User: The target is the transcriptional regulator MraZ from a Calditrichota bacterium.

Target sequence: MARYNFTGEYSCTLDSKRRFNLPSAIRKLIGPEAESTLVFAPGIEENNIYVYPLDEWNKLVARLSKVPMNNHRAQRFIRRFVGGAYQVAIDSQGRLMPPKNLYDKMGIKNEMIILGTINKLEVWDPRTYQAYLDEDKLSLAELVEEINFTDQNHDAAG

Starting minibinder: MSFPLPGALTPEEIKLILILAKALIRLIKKGEATEEQKDRAAISMIYVFEQGTDEQVDEVLEEENQ

Predicted starting complex, target first:
């Protein structure tokens, strides 16, 4: 059972105090277990920001704690992801003051796109998001098939 | 090449990423993974941990421990 069902695409703008209004459809879904707190973390590809209700964030951190310490590459990604995260309170009017350092790193100025992605939100600079949508990408199915062929051919050669 | 998709991954996409993660972990254990494949393995594992089921997370961890 999914706890959160964030959907939709929203355009938001920071005010003069660097706050934005959380869209009401999103705010209504955030239950008391989140303690009125969202966690802003650098997206895995570092071209956007992932935003989690605090309870969802804590679940993810608990899972990440299981990654073996000797997996140095995974631990490096975890350090950047968790170590670069900021907890942000939603005020009584449904506004957030997002972390300036993280926004600067991702090239987000005053305008942002917020996407609901079921268990979390994504925050994008509008131009970065459009460039991402326009980019040709290798599909996941093609990538998996390529790996499987390589693995089979290597075994045959072995 | 951009690997992951923005937004929520479908259950089918999560299954594919799980297959990819396990295959890449096996290549790393054989000593046959390129630097790019090692990065993809870590990223794929993180996506499974972020969006997968507990069972799918356990599958990745089991592959790591073999």
């Amino acid at each position: 059972m999914a706890r959160y069902n964030f959907t939709g695409e929203y355009s938001c703008t920071l005010d003069s105090k660097r706050r934005f209004n959380l869209p009401s459809a999103i705010r209504k879904l955030i239950g008391p277990e989140a303690e009125s707190t969202l966690v802003f973390a650098p997206g895995i590809e570092e071209n956007n920001i992932y935003v989690y209700p605090l309870d969802e964030w804590n679940k993810l951190v608990a899972r990440l704690s299981k990654v073996p310490m000797n997996n140095h590459r995974a631990q490096r990604f975890i350090r950047r992801f968790v170590g670069g995260a900021y907890q942000v309170a939603i005020d009584s009017q449904g506004r957030l003051m997002p972390p300036k350092n993280l926004y600067d790193k991702m090239g987000i100025k005053n305008e942002m796109i917020i996407l609901g992605t079921i268990n979390k939100l994504e925050v994008w600079d509008p131009r970065t998001y459009q460039a991402y949508l326009d980019e040709d990408k290798l599909s996941l199915a093609e990538l998996v098939e390529e790996i499987n062929f390589t693995d089979q051919n290597h075994d045959a050669a072995g | 090449m951009s690997f992951p998709l923005p937004g929520a991954l479908t259950p089918e996409e999560i299954k594919l990423i799980l297959i990819l993660a396990k295959a890449l972990i096996r290549l790393i254990k054989k000593g046959e993974a390129t630097e790019e494949q090692k990065d993809r393995a870590a990223i794929s594992m993180i996506y499974v941990f972020e969006q997968g089921t507990d069972e799918q997370v356990d599958e990745v961890l089991e592959e790591e421990n073999q």

All structures and effects on binding here come from computed models rather than measurements.

What do the binder mutations P4F, L24V and Y47L do in the first trial?

Reply: They make binding far less likely, by the model. Val24 loses the packing that Leu24 has against the target's Ile147, and neighbouring residues in the binder's first helix release the target's Leu140, Leu143 and Val144. Phe4 only grazes the target, while Leu47 keeps the contact with its Ile44. A loosened hydrophobic face may explain the drop.

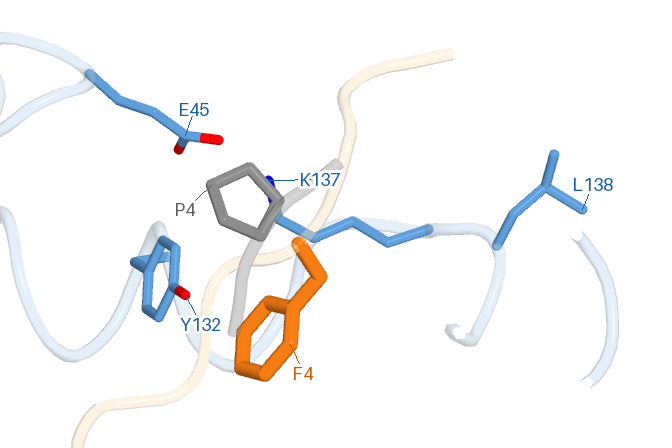
P4F beside the target's Glu45, Tyr132, Lys137 and Leu138, with the old side chain gray, the new one orange and target residues blue. Throughout, dashed lines are the polar contacts of just the one model drawn; some don't hold up in repeat predictions, and the text doesn't count them.

User: What about P4K with A42V?

Reply: This pair is predicted to be more likely to bind, and becomes the baseline. Where Pro4 only brushes the target's Tyr132, Lys4 packs against it, forms a salt bridge with the target's Glu135 and makes a backbone hydrogen bond to its Glu45. Val42 meets the same target residues as alanine (Arg73, Ala74 and Phe77), perhaps filling the space better. Either mutation could be responsible.

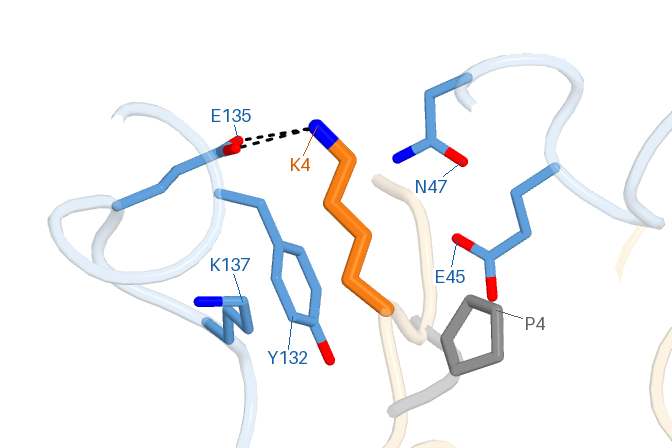
P4K with the target's Glu45, Asn47, Tyr132, Glu135 and Lys137.

User: And E13D with L20K?

Reply: The model rates this less likely to bind than the baseline. In the first helix, the shorter Asp13 loses the target's Leu140 and Lys20 loses its Ile147, and the binder shifts position. A charged lysine probably suits this nonpolar surface poorly.

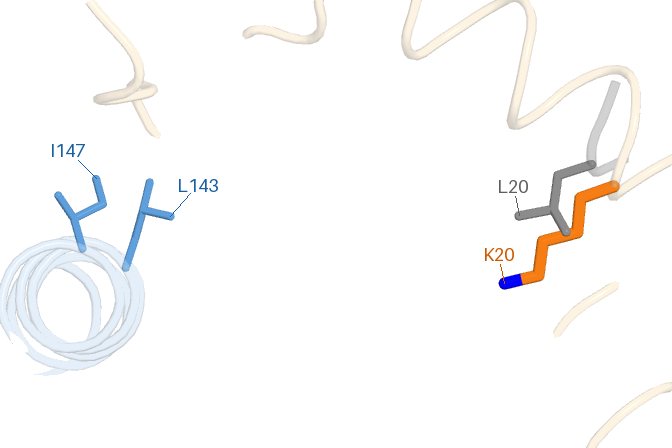
L20K with the target's Leu143 and Ile147.

User: How do L20A and E64H fare?

Reply: Predicted binding becomes less likely. Ala20 only skims the target's Ile147, where leucine packs. In the third helix, His64 keeps the hydrogen bond to the target's Asn71 but loses its Pro68. Both replacements of Leu20 give up packing, suggesting that this position needs nonpolar bulk.

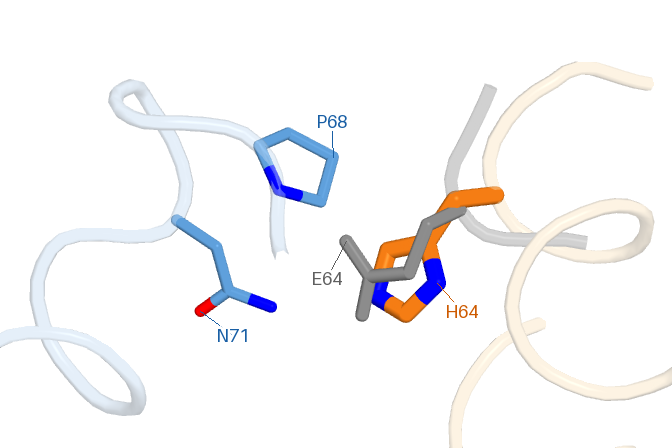
E64H with the target's Pro68 and Asn71.

User: What happens with F49L and E50I in the second helix?

Reply: The design is less likely to bind, according to the model. Leu49 retains the target's Leu64 but loses phenylalanine's packing on its Arg63 and Val67. Ile50 gains hydrophobic contacts, yet gives up glutamate's side-chain hydrogen bonds to the target's Tyr52 and Asn119 and the salt bridge to its Lys120. The new packing apparently does not make up for these losses.

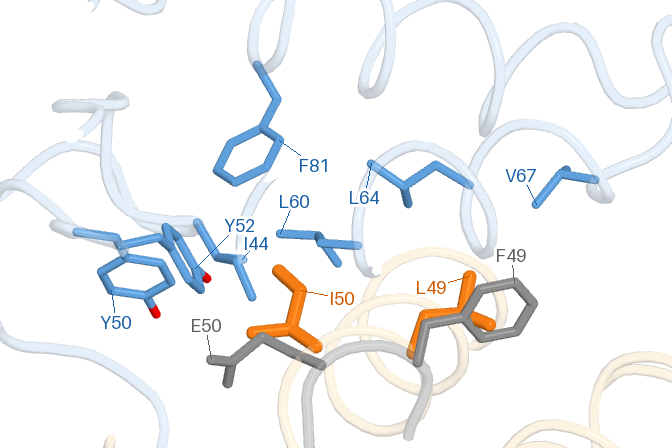
E50I and F49L among the target's Ile44, Tyr50, Tyr52, Leu60, Leu64, Val67 and Phe81.

User: And S2N, Y47A and E64H together?

Reply: They lower the predicted likelihood of binding. The binder's Ser2 and Tyr47 both hydrogen-bond to the target's Glu45, and neither replacement does. Ala47 is also too short to pack on the target's Ile44, and His64 again loses its Pro68. Any of these losses could contribute.

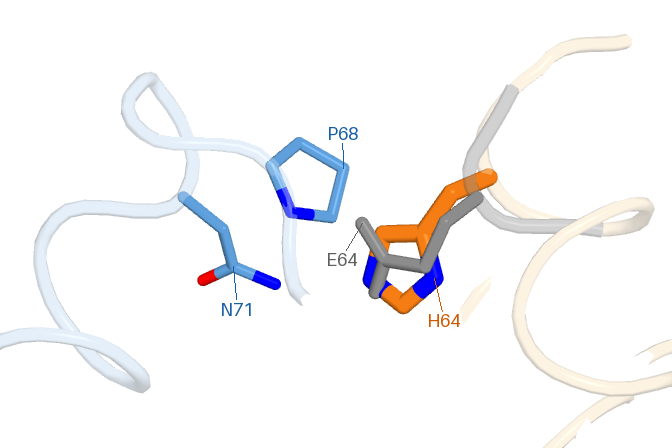
E64H next to the target's Pro68 and Asn71.

User: What do K4V, D39E and V42Q do?

Reply: By the model, binding is less likely. Val4 still packs on the target's Tyr132, but lacks the bonds to its Glu45 and Glu135. Glu39 loses aspartate's salt bridge to the target's Arg73 despite having the same charge, so length seems to matter. Gln42 keeps valine's partners but places a polar amide by the target's Phe77.

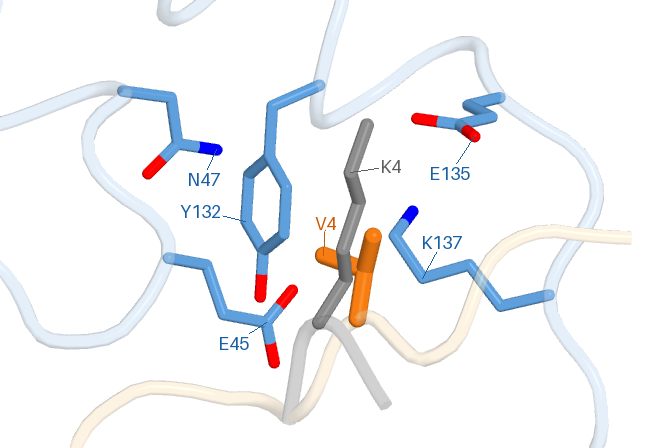
K4V with the target's Glu45, Asn47, Tyr132, Glu135 and Lys137.

User: How about F3Y, V42N and G52L?

Reply: This trial is far less likely to bind in the prediction. The model finds no reliable placement for the binder, so there are no new contacts to explain it. In the baseline, Phe3 packs on the target's Leu143, Val42 on its Phe77, and the backbone of Gly52 hydrogen-bonds to its Arg63. Added polarity at the first two, or bulk in the loop at 52, could be disruptive.

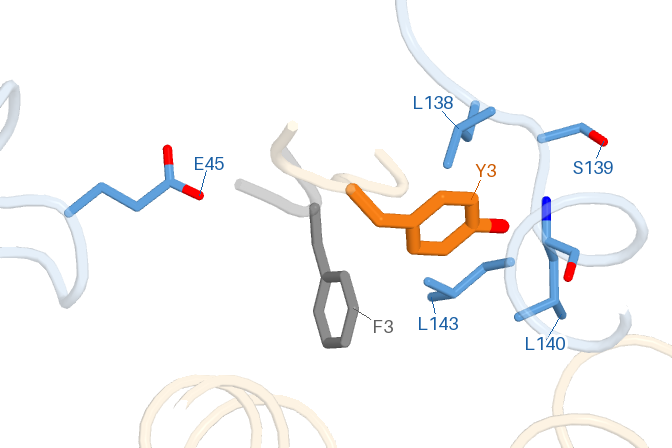
F3Y with the target's Glu45, Leu138, Ser139, Leu140 and Leu143.

User: What comes of K4Q, I17L and A23V?

Reply: The predicted chance of binding is about the same, so the baseline stays. Gln4 gives up the salt bridge but hydrogen-bonds to the target's Asn47 and still packs on its Tyr132. Leu17 and Val23 add packing on the target's Leu140 and Ile147, respectively. Gains may offset losses, and a charge at position 4 appears dispensable in this combination.

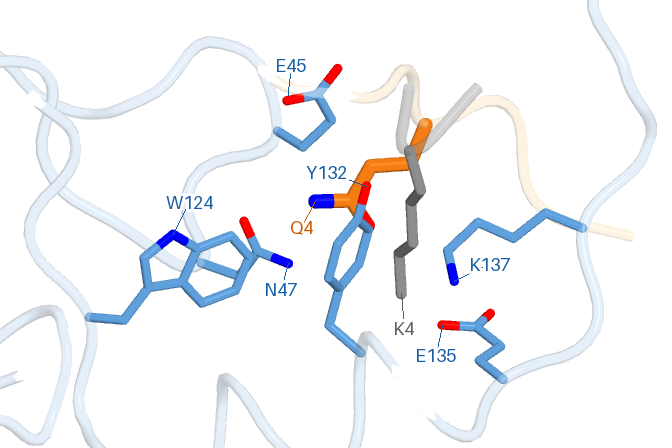
K4Q with the target's Glu45, Asn47, Trp124, Tyr132, Glu135 and Lys137.

User: And F3K with E35K?

Reply: The model finds binding about as likely as before. Lys3 trades phenylalanine's contacts with the target's Glu45 and Leu143 for salt bridges to its Asp136 and Glu142. Lys35 forfeits the salt bridge to the target's Arg73. The binder's N-terminal loop seems able to find alternative partners, which may compensate.

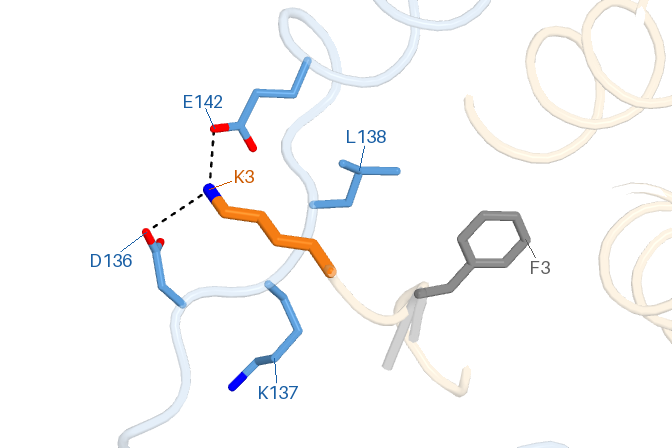
F3K, with the old binder overlaid on the new pose, beside the target's Asp136, Lys137, Leu138 and Glu142.

User: What about I43K, I46F and E50D?

Reply: Together they make binding more likely, by the model, and this becomes the baseline. Phe46 keeps isoleucine's contacts with the target's Ile44 and Phe77 and extends to its Tyr50, Leu60 and Phe81, plausibly filling a hydrophobic pocket. Lys43, replacing an isoleucine that makes little contact, packs on the target's Ile44 and forms a salt bridge with its Glu45. Asp50 packs less than glutamate but preserves the bonds to the target's Tyr52, Asn119 and Lys120. The gain cannot be assigned to one mutation.

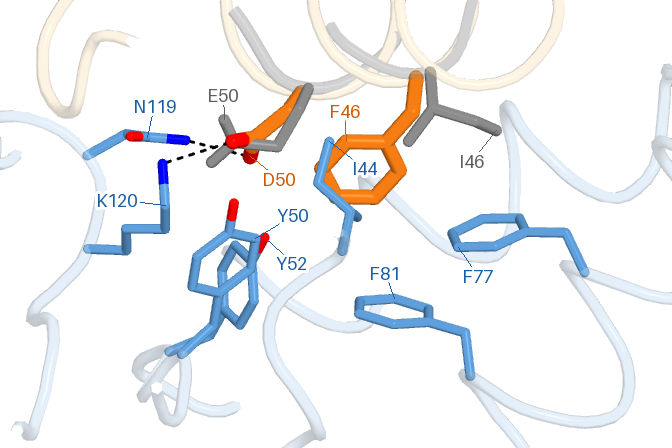
E50D and I46F among the target's Ile44, Tyr50, Tyr52, Phe77, Phe81, Asn119 and Lys120.

User: How do S2K and P6A compare with that?

Reply: They leave the predicted likelihood of binding essentially unchanged, and are not kept. Serine and proline touch the target only lightly here. Lys2 adds a backbone hydrogen bond to the target's Leu138, while Ala6 packs on its Trp124 and Tyr132 and bonds to the latter through the backbone. The contacts do not explain the lack of gain.

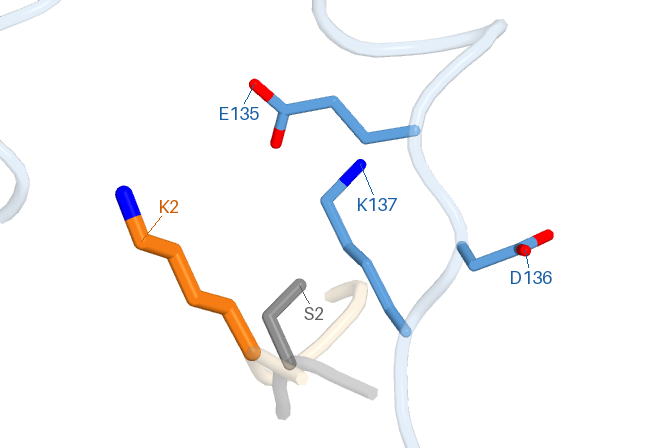
S2K with the target's Glu135, Asp136 and Lys137.

User: And L5I, I25F and E64M?

Reply: Binding is modelled as neither more nor less likely, so the baseline holds. Ile5 loses a backbone hydrogen bond to the target's Tyr132, and Phe25 only just reaches its Asn71. Met64 replaces the hydrogen bond to that asparagine with packing and keeps the target's Pro68, suggesting that a long, flexible side chain can serve without a charge.

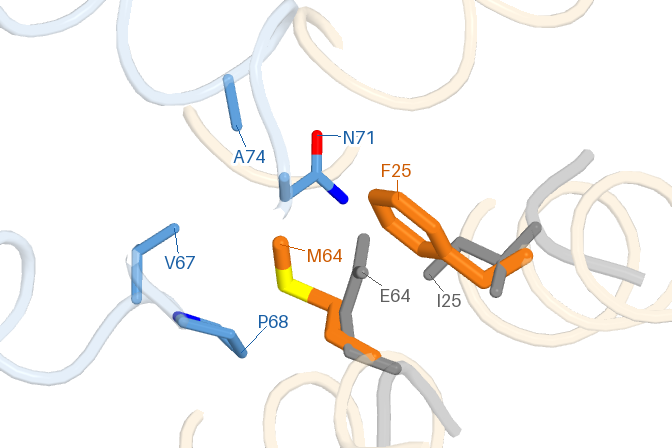
E64M and I25F with the target's Val67, Pro68, Asn71 and Ala74.

User: What do Y47I, Q51N and V57Q do?

Reply: The result is less likely to bind, by the model. Ile47 still packs on the target's Ile44, Asn51 stays as peripheral as glutamine, and Gln57 adds a hydrogen bond to the target's Arg63. However, the binder's Gly52 loses its own bond to that arginine, and Lys43 slips off the target's Ile44. These indirect losses may be the cost.

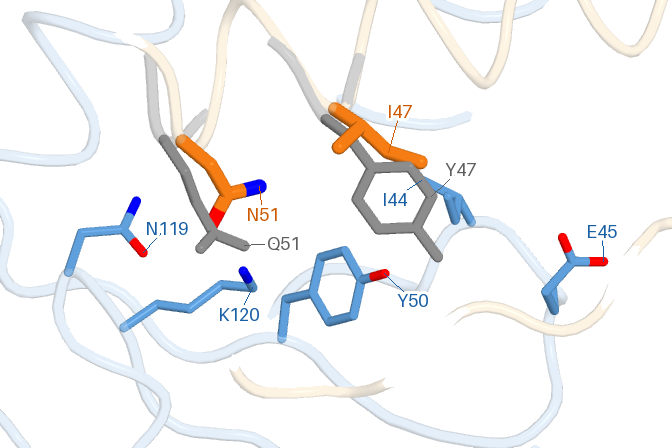
Y47I and Q51N with the target's Ile44, Glu45, Tyr50, Asn119 and Lys120.

User: How about L27K with E36D?

Reply: The model sees little difference in the chance of binding, and the baseline remains. Neither original residue has a steady contact, nor does Asp36, and Lys27 merely brushes the target's Thr150 and His154. Both positions seem to lie outside the main interface.

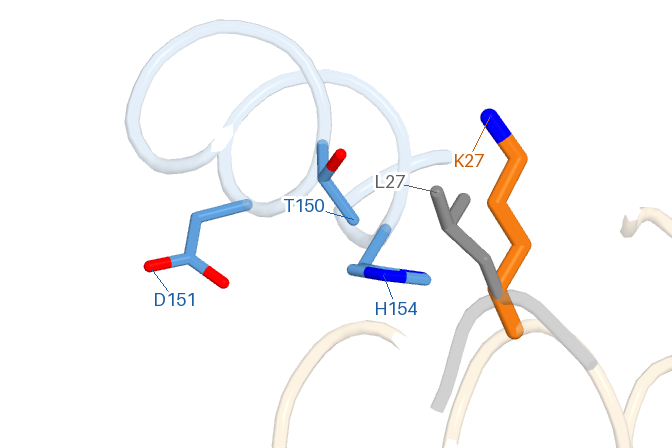
L27K with the target's Thr150, Asp151 and His154.

User: And F46I with G52D?

Reply: Predicted binding is far less likely. Ile46 withdraws from the target's Tyr50, Leu60 and Phe81. Asp52 gains salt bridges to the target's Lys59 and Arg63 but loses glycine's backbone bond, and the binder's Val57 and Glu64 lose packing. Earlier baselines tolerate Ile46, so a disturbed loop at 52 may contribute alongside the emptier pocket.

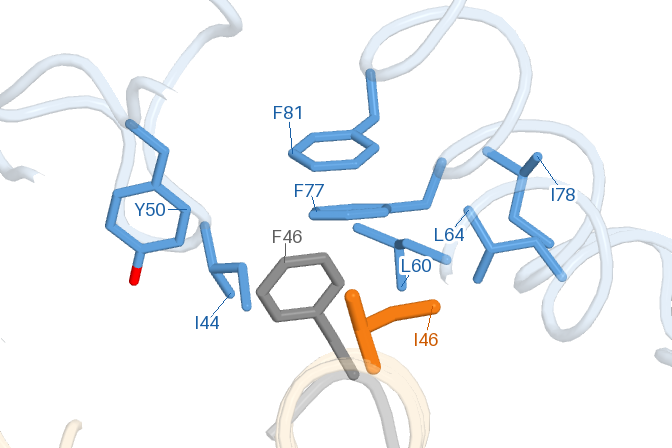
F46I among the target's Ile44, Tyr50, Leu60, Leu64, Phe77, Ile78 and Phe81.

User: Which design is best overall, and what does this target want?

Reply: The best carries P4K, A42V, I43K, I46F and E50D. By the model, it is far more likely to bind than the start, and its interface is predicted with confidence.

Final sequence: MSFKLPGALTPEEIKLILILAKALIRLIKKGEATEEQKDRAVKSMFYVFDQGTDEQVDEVLEEENQ

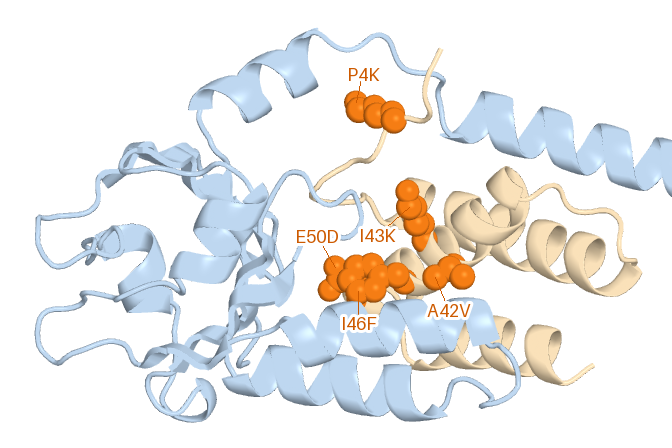
The whole final complex, with the target pale blue, the binder pale orange and side chains that differ from the start as orange spheres.

Since mutations come in groups, preferences at single positions are inferences. The predictions favor a hydrophobic face on the binder's second helix: Val42 against the target's Phe77, Phe46 among its Tyr50, Leu60 and Phe81, Tyr47 on its Ile44, and Phe49 on its Leu64 and Val67. In the first helix, they favor Leu20 and Leu24 against the target's Ile147.

Around this core, they favor matched charges: Asp39 for the target's Arg73, Lys43 for its Glu45, and an acid at 50 for its Tyr52, Asn119 and Lys120. The binder's N-terminal loop is more forgiving, with lysine or glutamine workable at 4.

The predictions argue against shrinking the hydrophobic anchors, putting polar side chains at 20 or 42, removing the acid at 50, or replacing Gly52, as both trials that alter this glycine are far less likely to bind in the model.